# A nanobody against a RelE/ParE family toxin

The target is a RelE/ParE family toxin from a type II toxin-antitoxin system of Luteolibacter, possibly a single domain of the protein. The starting binder is a 117-residue nanobody with no reliably predicted position on it.

Target: MGRGDADAGPMMQMLLHEGAIRDIRDIVEQLSEDSAKAVEQFYHQLDAAAEFVVRHPEVGHPSGRFRRWNFKKFPYHLLYEVFSGSGELWIMVVRHDRRRPSYGMKRRPPDPWLL

Starting design: EVQLVESGGGLVQPGGSLRLSCVGSGRNYVIKSTGWYRQAPGQEPEFLARIYGSGDTKYADSVKGRFTISRDLAKSTVYLQMDYLKPEDTAVYYCNAEILGQTEDAWGQGTQVTVSS

Predicted complex (target, then binder):
């Protein structure tokens, strides 16, 4: 195993479910009413979490059909689903840790026949 | 794919003003920040200004006090207001977006700004 690639995992293509995009926009809108610094922290943690799960898709905790990964020291998490056959990782939900656990759990990736 | 389209360039006299627009479109992507760069013929590209999701802004020293970056999230549009324009501001102006989960930024095709008597 060569140096410099010790934590390289499979290269997954990351995709965002429409619902997750709405979640992100709603969270940013809400946080911007309270604190510009909270919005900056949210984006930073979201980017870090997304990058980490793309590199290490197996690390998330099972949560229904999704996997859960918490933001570092910030009260949000993402839920994602991995499709190893196509090399895709879908961010399905982004929500506050205290949001109802059922929120977003019925989401499915877009039907490829309808695209 | 995120698509960025600049507009608002043109010919203006020294001391004049222009407002550039960068309209973003696309599906299944989140833009984390949007910035403006310019490039005059035979020169390296120059950073001008950037606005982040937080609303925070950053400016190059060369344009502070004259250029203002702003955004309209409902229209997916970022603006660069350019005041007190000088002939040395003549360049092609490019919009750039940093995309969540991607290492490469998105770039527009550019809009020409010419400041001349």
């Amino acid at each position: 195993m060569g140096r410099g690639d010790a934590d390289a995992g499979p290269m997954m293509q990351m995709l965002l479910h429409e619902g997750a995009i709405r979640d992100i926009r709603d969270i940013v809108e809400q946080l911007s009413e309270d604190s510009a610094k909270a919005v900056e922290q949210f984006y930073h943690q979201l980017d870090a979490a997304a990058e980490f799960v793309v590199r290490h898709p197996e690390v998330g905790h099972p949560s229904g059909r999704f996997r859960r990964w918490n933001f570092k020291k910030f009260p949000y998490h993402l839920l994602y689903e991995v499709f190893s056959g196509s090399g895709e990782l879908w961010i399905m939900v982004v929500r506050h840790d205290r949001r109802r656990p059922s929120y977003g759990m019925k989401r499915r990736p877009p039907d490829p026949w309808l695209l | 794919e995120v698509q960025l389209v600049e507009s608002g360039g043109g010919l203006v006299q020294p001391g004049g003003s222009l407002r550039l627009s960068c309209v973003g479109s696309g599906r299944n992507y989140v833009i984390k920040s949007t910035g403006w760069y310019r490039q005059a013929p035979g020169q390296e590209p120059e950073f001008l200004a950037r606005i982040y999701g937080s609303g925070d802004t950053k400016y190059a020293d060369s344009v502070k006090g004259r250029f203002t970056i702003s955004r309209d999230l409902a229209k997916s549009t970022v603006y660069l207001q350019m005041d007190y324009l000088k002939p040395e501001d003549t360049a092609v102006y490019y919009c750039n977006a940093e995309i969540l989960g991607q290492t490469e930024d998105a770039w527009g095709q550019g809009t020409q700004v010419t400041v001349s008597s």

All structures and effects here are computed rather than measured, with each effect drawn from a comparison of predicted interfaces. Numbering runs sequentially along each chain, not by an antibody scheme. Mutations are always in the binder, and each candidate is compared with the working design, the best so far.

## 1. I99V

I99V is likely a wash. It shortens a branched CDR3 side chain by one carbon, and the binder still has no settled pose. The starting design stays.

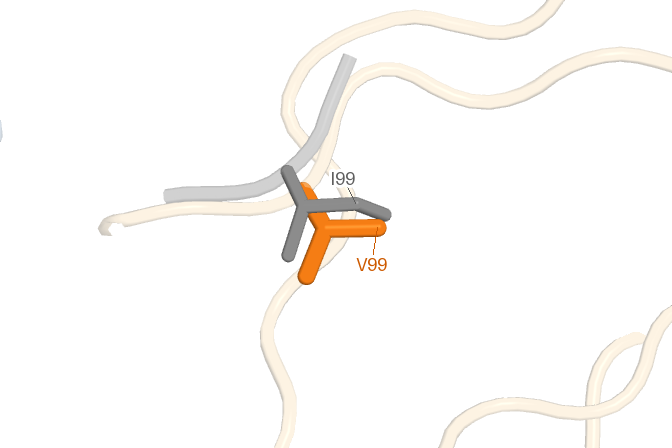
I99V is shown with no target residue near enough to draw; close-ups color old side chains gray, new ones orange and target residues blue. Dashes in these pictures mark polar contacts in a single prediction; the text follows the consensus of the predictions, so the two can differ.

## 2. V30I

Following V30I, predicted binding is about as strong as before. The extra carbon in CDR1 brings no dependable placement, and the mutation is dropped.

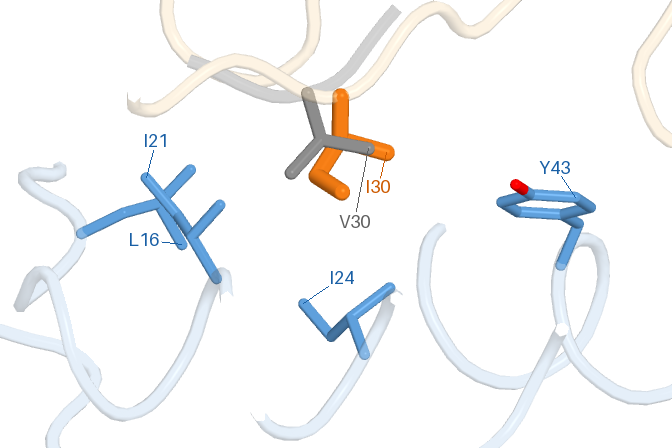
V30I is shown with target L16, I21, I24 and Y43.

## 3. N28S and V30S

With N28S and V30S, the binder is expected to bind worse. Small hydroxyl side chains replace an amide and a hydrophobic group in CDR1, but without a reliable pose no lost contact can be blamed.

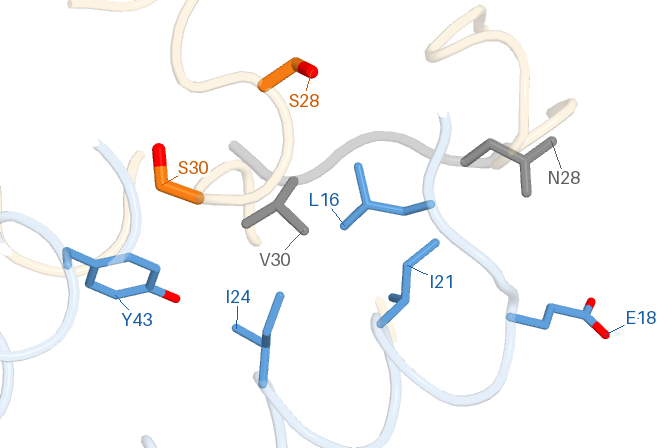
N28S and V30S are shown with target L16, E18, I21, I24 and Y43.

## 4. S54P

S54P is probably looser than the working design. Proline removes a hydroxyl and restricts the CDR2 backbone. The placement stays uncertain, leaving the cause open.

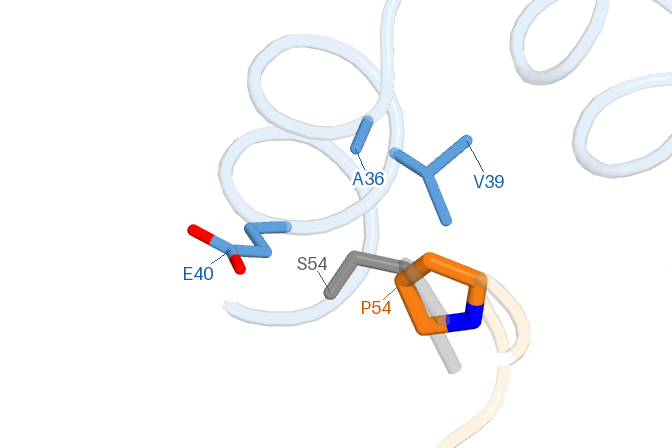
S54P is shown with target A36, V39 and E40.

## 5. N28S and L100K

N28S with L100K is likely a setback. CDR1 loses its amide, and CDR3 trades a hydrophobic side chain for a charged one. No firm pose emerges to show which matters.

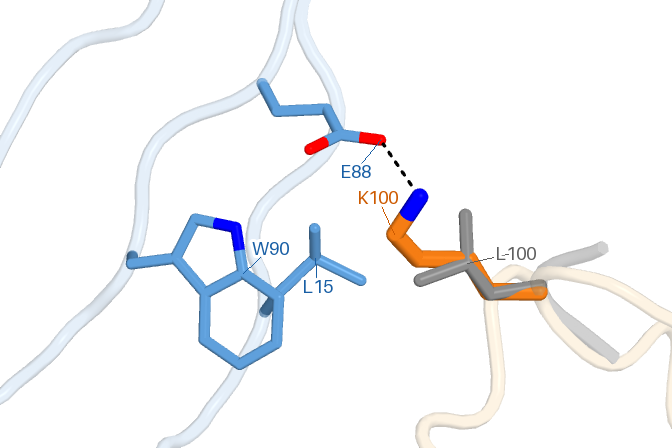
L100K is shown with target L15, E88 and W90, the old binder laid onto the new pose.

## 6. K32Y and D56H

Following K32Y and D56H, the binder is predicted to bind more weakly. Rings replace charged side chains in CDR1 and CDR2, with no trustworthy contacts to explain the decline.

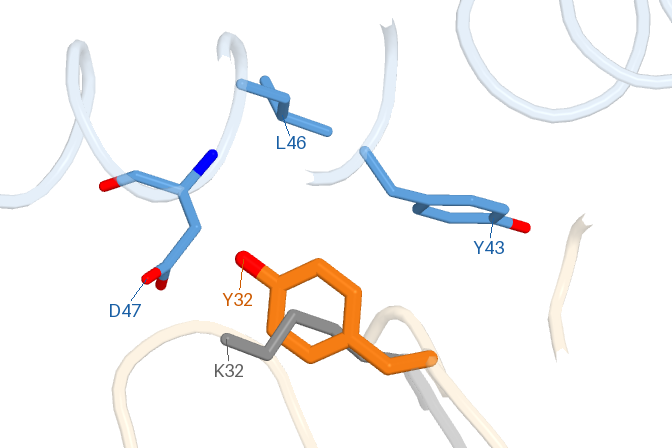
K32Y is shown with target Y43, L46 and D47.

## 7. G53R and L100I

As for G53R with L100I, modelled binding ends up worse. CDR2 gains a long, positive side chain while a CDR3 leucine becomes its isomer. The pose remains unresolved, and the starting design still stands.

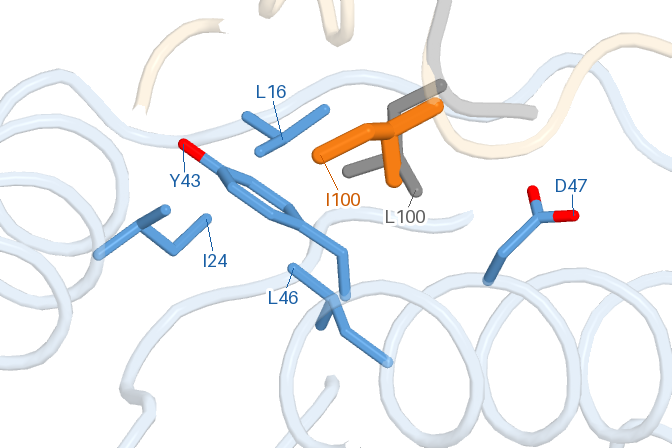
L100I is shown with target L16, I24, Y43, L46 and D47.

## 8. L100V and G101F

L100V with G101F is probably tighter than the working design. A well-defined pose now appears. Binder V100 rests against target Y43 and L46. Binder F101 lies against target strand residues M14 and L16 and helix residues L46, D47 and A50, and its backbone forms a hydrogen bond to D47.

Where glycine had no side chain, an aromatic ring can cover the largely hydrophobic surface between strand and helix. This plausibly anchors CDR3, although the two mutations cannot be credited separately. Both enter the working design.

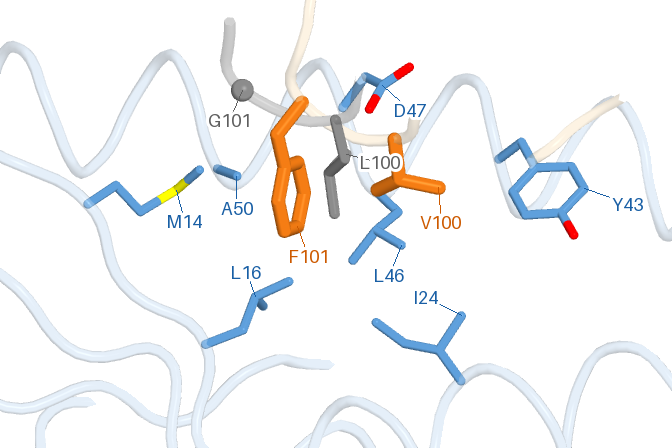
L100V and G101F are shown with target M14, L16, I24, Y43, L46, D47 and A50.

## 9. K32V and F101M

K32V with F101M is likely a major setback. The defined pose disappears. In the working design, binder K32 lies against target Y43 and forms a salt bridge with target D47, which valine cannot do. Methionine, though hydrophobic, lacks the broad, rigid face of F101. Either loss could be responsible, and the pair is discarded.

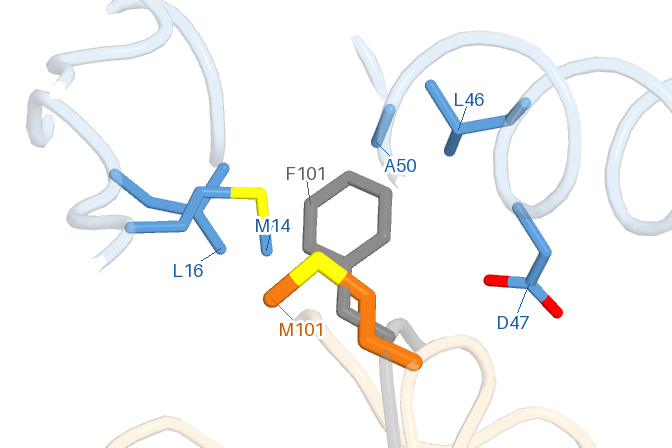
F101M is shown with target M14, L16, L46, D47 and A50, the variant laid onto the earlier pose.

## 10. V100N

Following V100N, predicted binding is far weaker. Valine's packing against target Y43 and L46 gives way to an uncertain pose. Asparagine is similar in size but polar, so this lone mutation suggests that the site favors a nonpolar group. Valine stays.

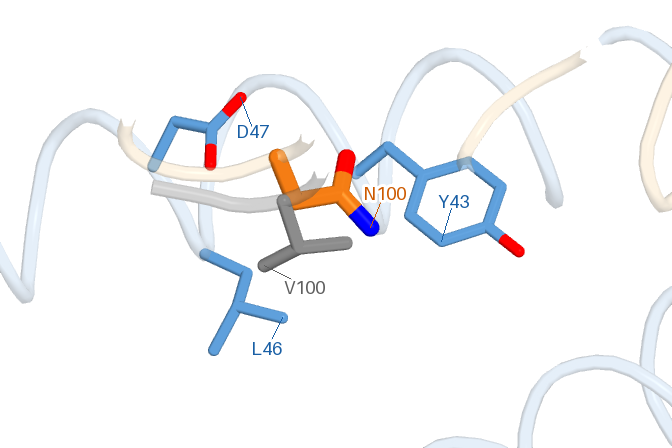
V100N is shown with target Y43, L46 and D47, the variant laid onto the earlier pose.

## 11. G53I and V100I

With G53I and V100I, the binder is expected to bind worse. Binder G53 only grazes target V28 and Y43, while V100 is seated against Y43 and L46. Enlarging both costs the defined pose, perhaps through crowding at either site. Neither mutation is kept.

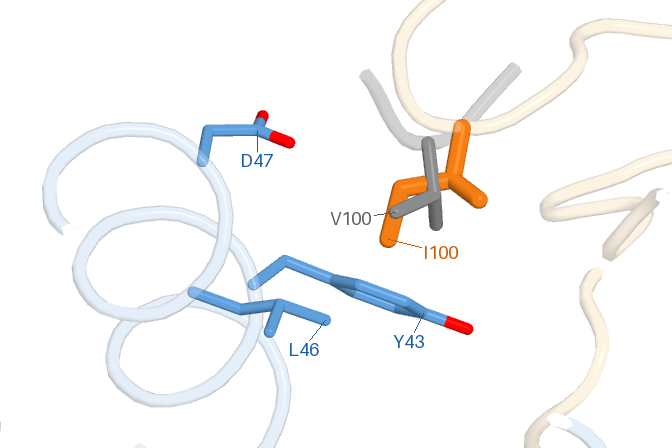
V100I is shown with target Y43, L46 and D47.

## 12. Y29L

Y29L is probably tighter than the working design. The CDR1 tyrosine only brushes target I21 and R25, and leucine brushes just I21. The new contacts arise next door, where binder N28 now hydrogen-bonds to the backbone of target M14 and L16 and packs against L16.

The smaller side chain may let the loop settle against the target strand, whose backbone offers good partners for an amide. Y29L is carried forward.

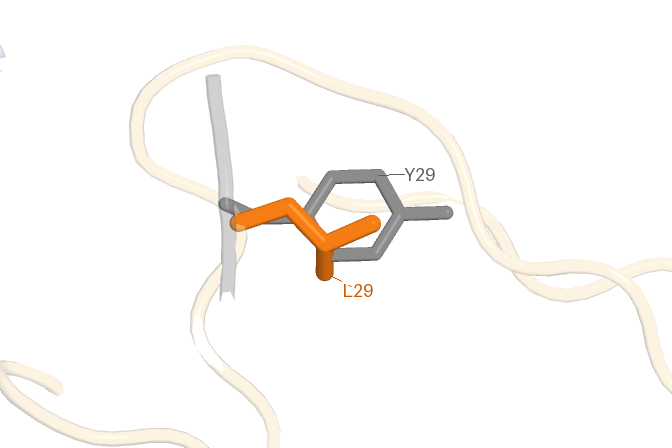
Y29L is shown with no target residue near enough to draw.

## 13. I31P

I31P is likely a large improvement. Binder I31 makes a backbone hydrogen bond to target Y43, whereas proline only skims that residue. Binder S54 also loses its packing on target A36 and V39, and V100 loses target L46. In exchange, binder R27 gains a hydrogen bond to target Q13, and F101 reaches target I91.

Contact thus shifts from the helix toward the strands. Proline may hold CDR1 in a shape suited to this arrangement, though the contacts alone do not explain so large a gain. I31P joins the working design.

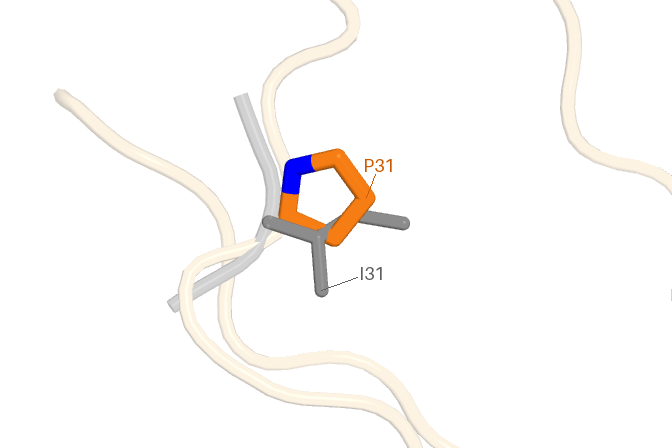
I31P is shown with no target residue near enough to draw.

## 14. K32V and G53V

Following K32V and G53V, the binder is predicted to bind much more weakly. The pose again becomes uncertain. Valine at 32 cannot pair with target D47 as lysine does, and valine at 53 adds bulk where glycine just meets target V28 and Y43. Both explanations fit the earlier candidates, but neither mutation is tested alone. The pair is discarded.

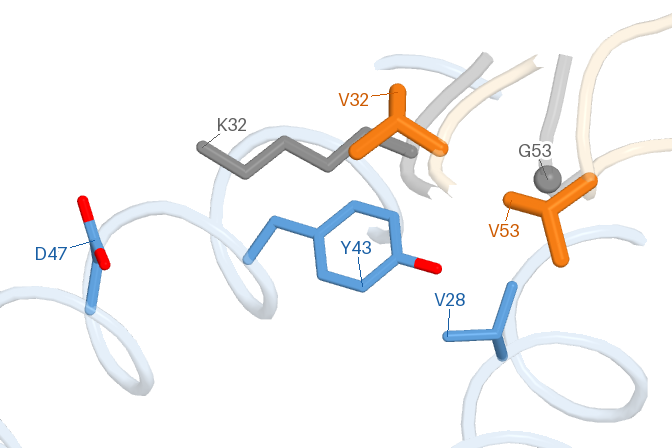
K32V and G53V are shown with target V28, Y43 and D47.

## 15. D56E and T103S

As for D56E with T103S, modelled binding ends up about the same. Either acid at CDR2 position 56 makes only glancing contact with target A36, and CDR3 position 103 has no persistent partner before or after. Neither mutation is kept.

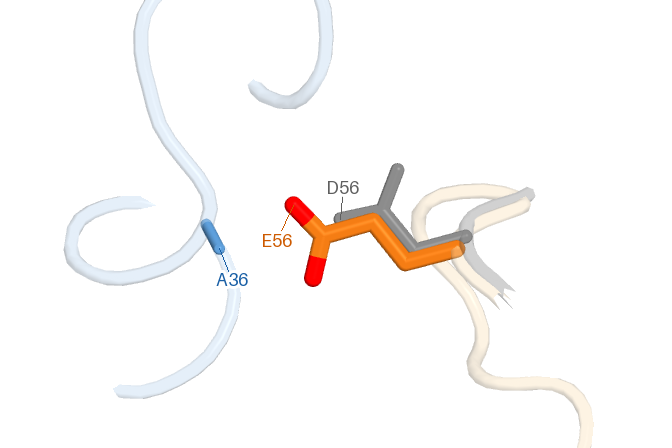
D56E is shown with target A36.

## 16. E104N

E104N is probably indistinguishable from the working design. Neither side chain at this CDR3 position engages the target steadily, which may be why removing the charge matters little. Glutamate stays.

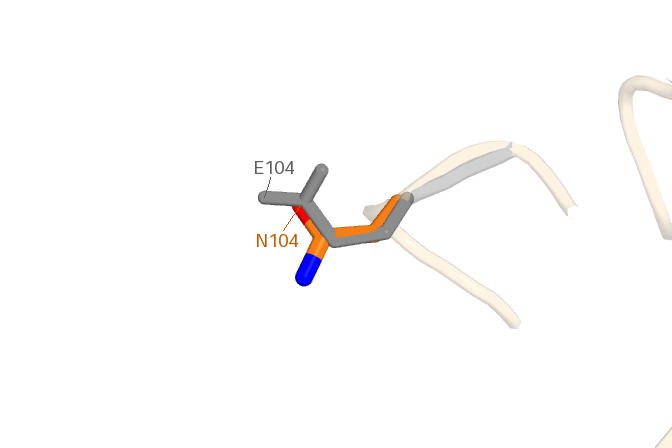
E104N is shown with no target residue near enough to draw.

## 17. T103S

T103S alone is likely a wash. Neither threonine nor serine holds a steady target contact. Binder N28 loses its packing against target L15, apparently at little cost. The working design is unchanged.

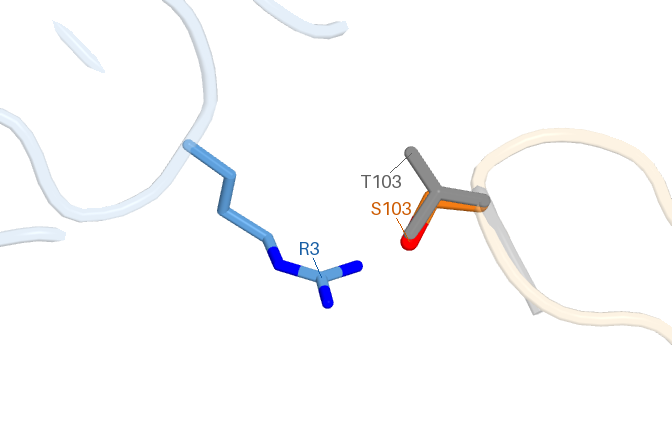
T103S is shown with target R3.

## 18. E98D

Following E98D, predicted binding is about as strong as before. The CDR3 acid has no lasting target contact at either length. Binder S54 regains packing on target A36 without evident benefit, and the mutation is dropped.

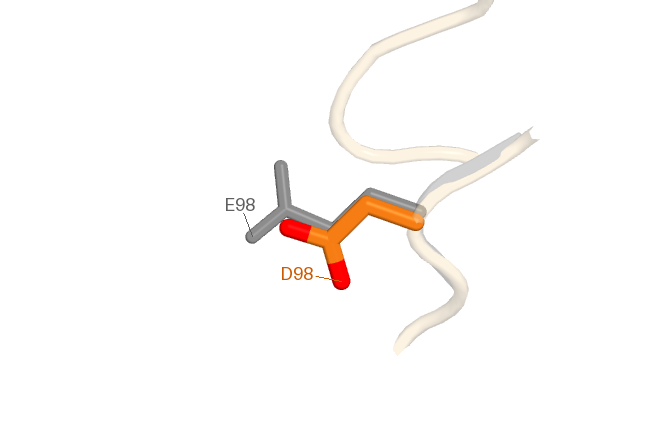
E98D is shown with no target residue near enough to draw.

## The final design

The best design overall is candidate 13, carrying Y29L, I31P, L100V and G101F. It has a confidently modelled interface and is predicted to bind far better than the start.

Final design: EVQLVESGGGLVQPGGSLRLSCVGSGRNLVPKSTGWYRQAPGQEPEFLARIYGSGDTKYADSVKGRFTISRDLAKSTVYLQMDYLKPEDTAVYYCNAEIVFQTEDAWGQGTQVTVSS

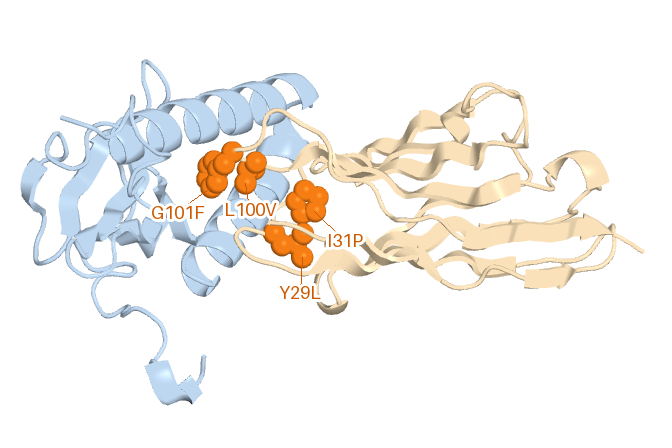
The final complex shows the target in pale blue, the binder in pale orange and side chains that differ from the start as orange spheres.

## What this target wants from a binder

The predictions favor a hydrophobic CDR3 anchor between the target's helix and strands. An aromatic F101 covers target M14, L16, L46, D47, A50 and I91, with a backbone hydrogen bond to D47. Beside it, a small, nonpolar V100 meets target Y43.

CDR1 supplies the polar recognition. Binder R27 hydrogen-bonds to target Q13, the N28 amide engages the backbone of target M14 and L16, and both pack against target L15. The long, positive K32 lies along target Y43 and pairs with D47. Hydrophobic V30 and framework L73 add packing on target I21 and R25, respectively. Leucine at 29 and proline at 31 are favored despite little direct contact, probably because they shape the loop.

The clearest thing to avoid is a polar residue such as asparagine at binder position 100. Replacing K32 or F101, or adding a side chain at G53, is also disfavored, although that evidence comes only from paired mutations. Conservative changes at 56, 98, 103 and 104 make little predicted difference.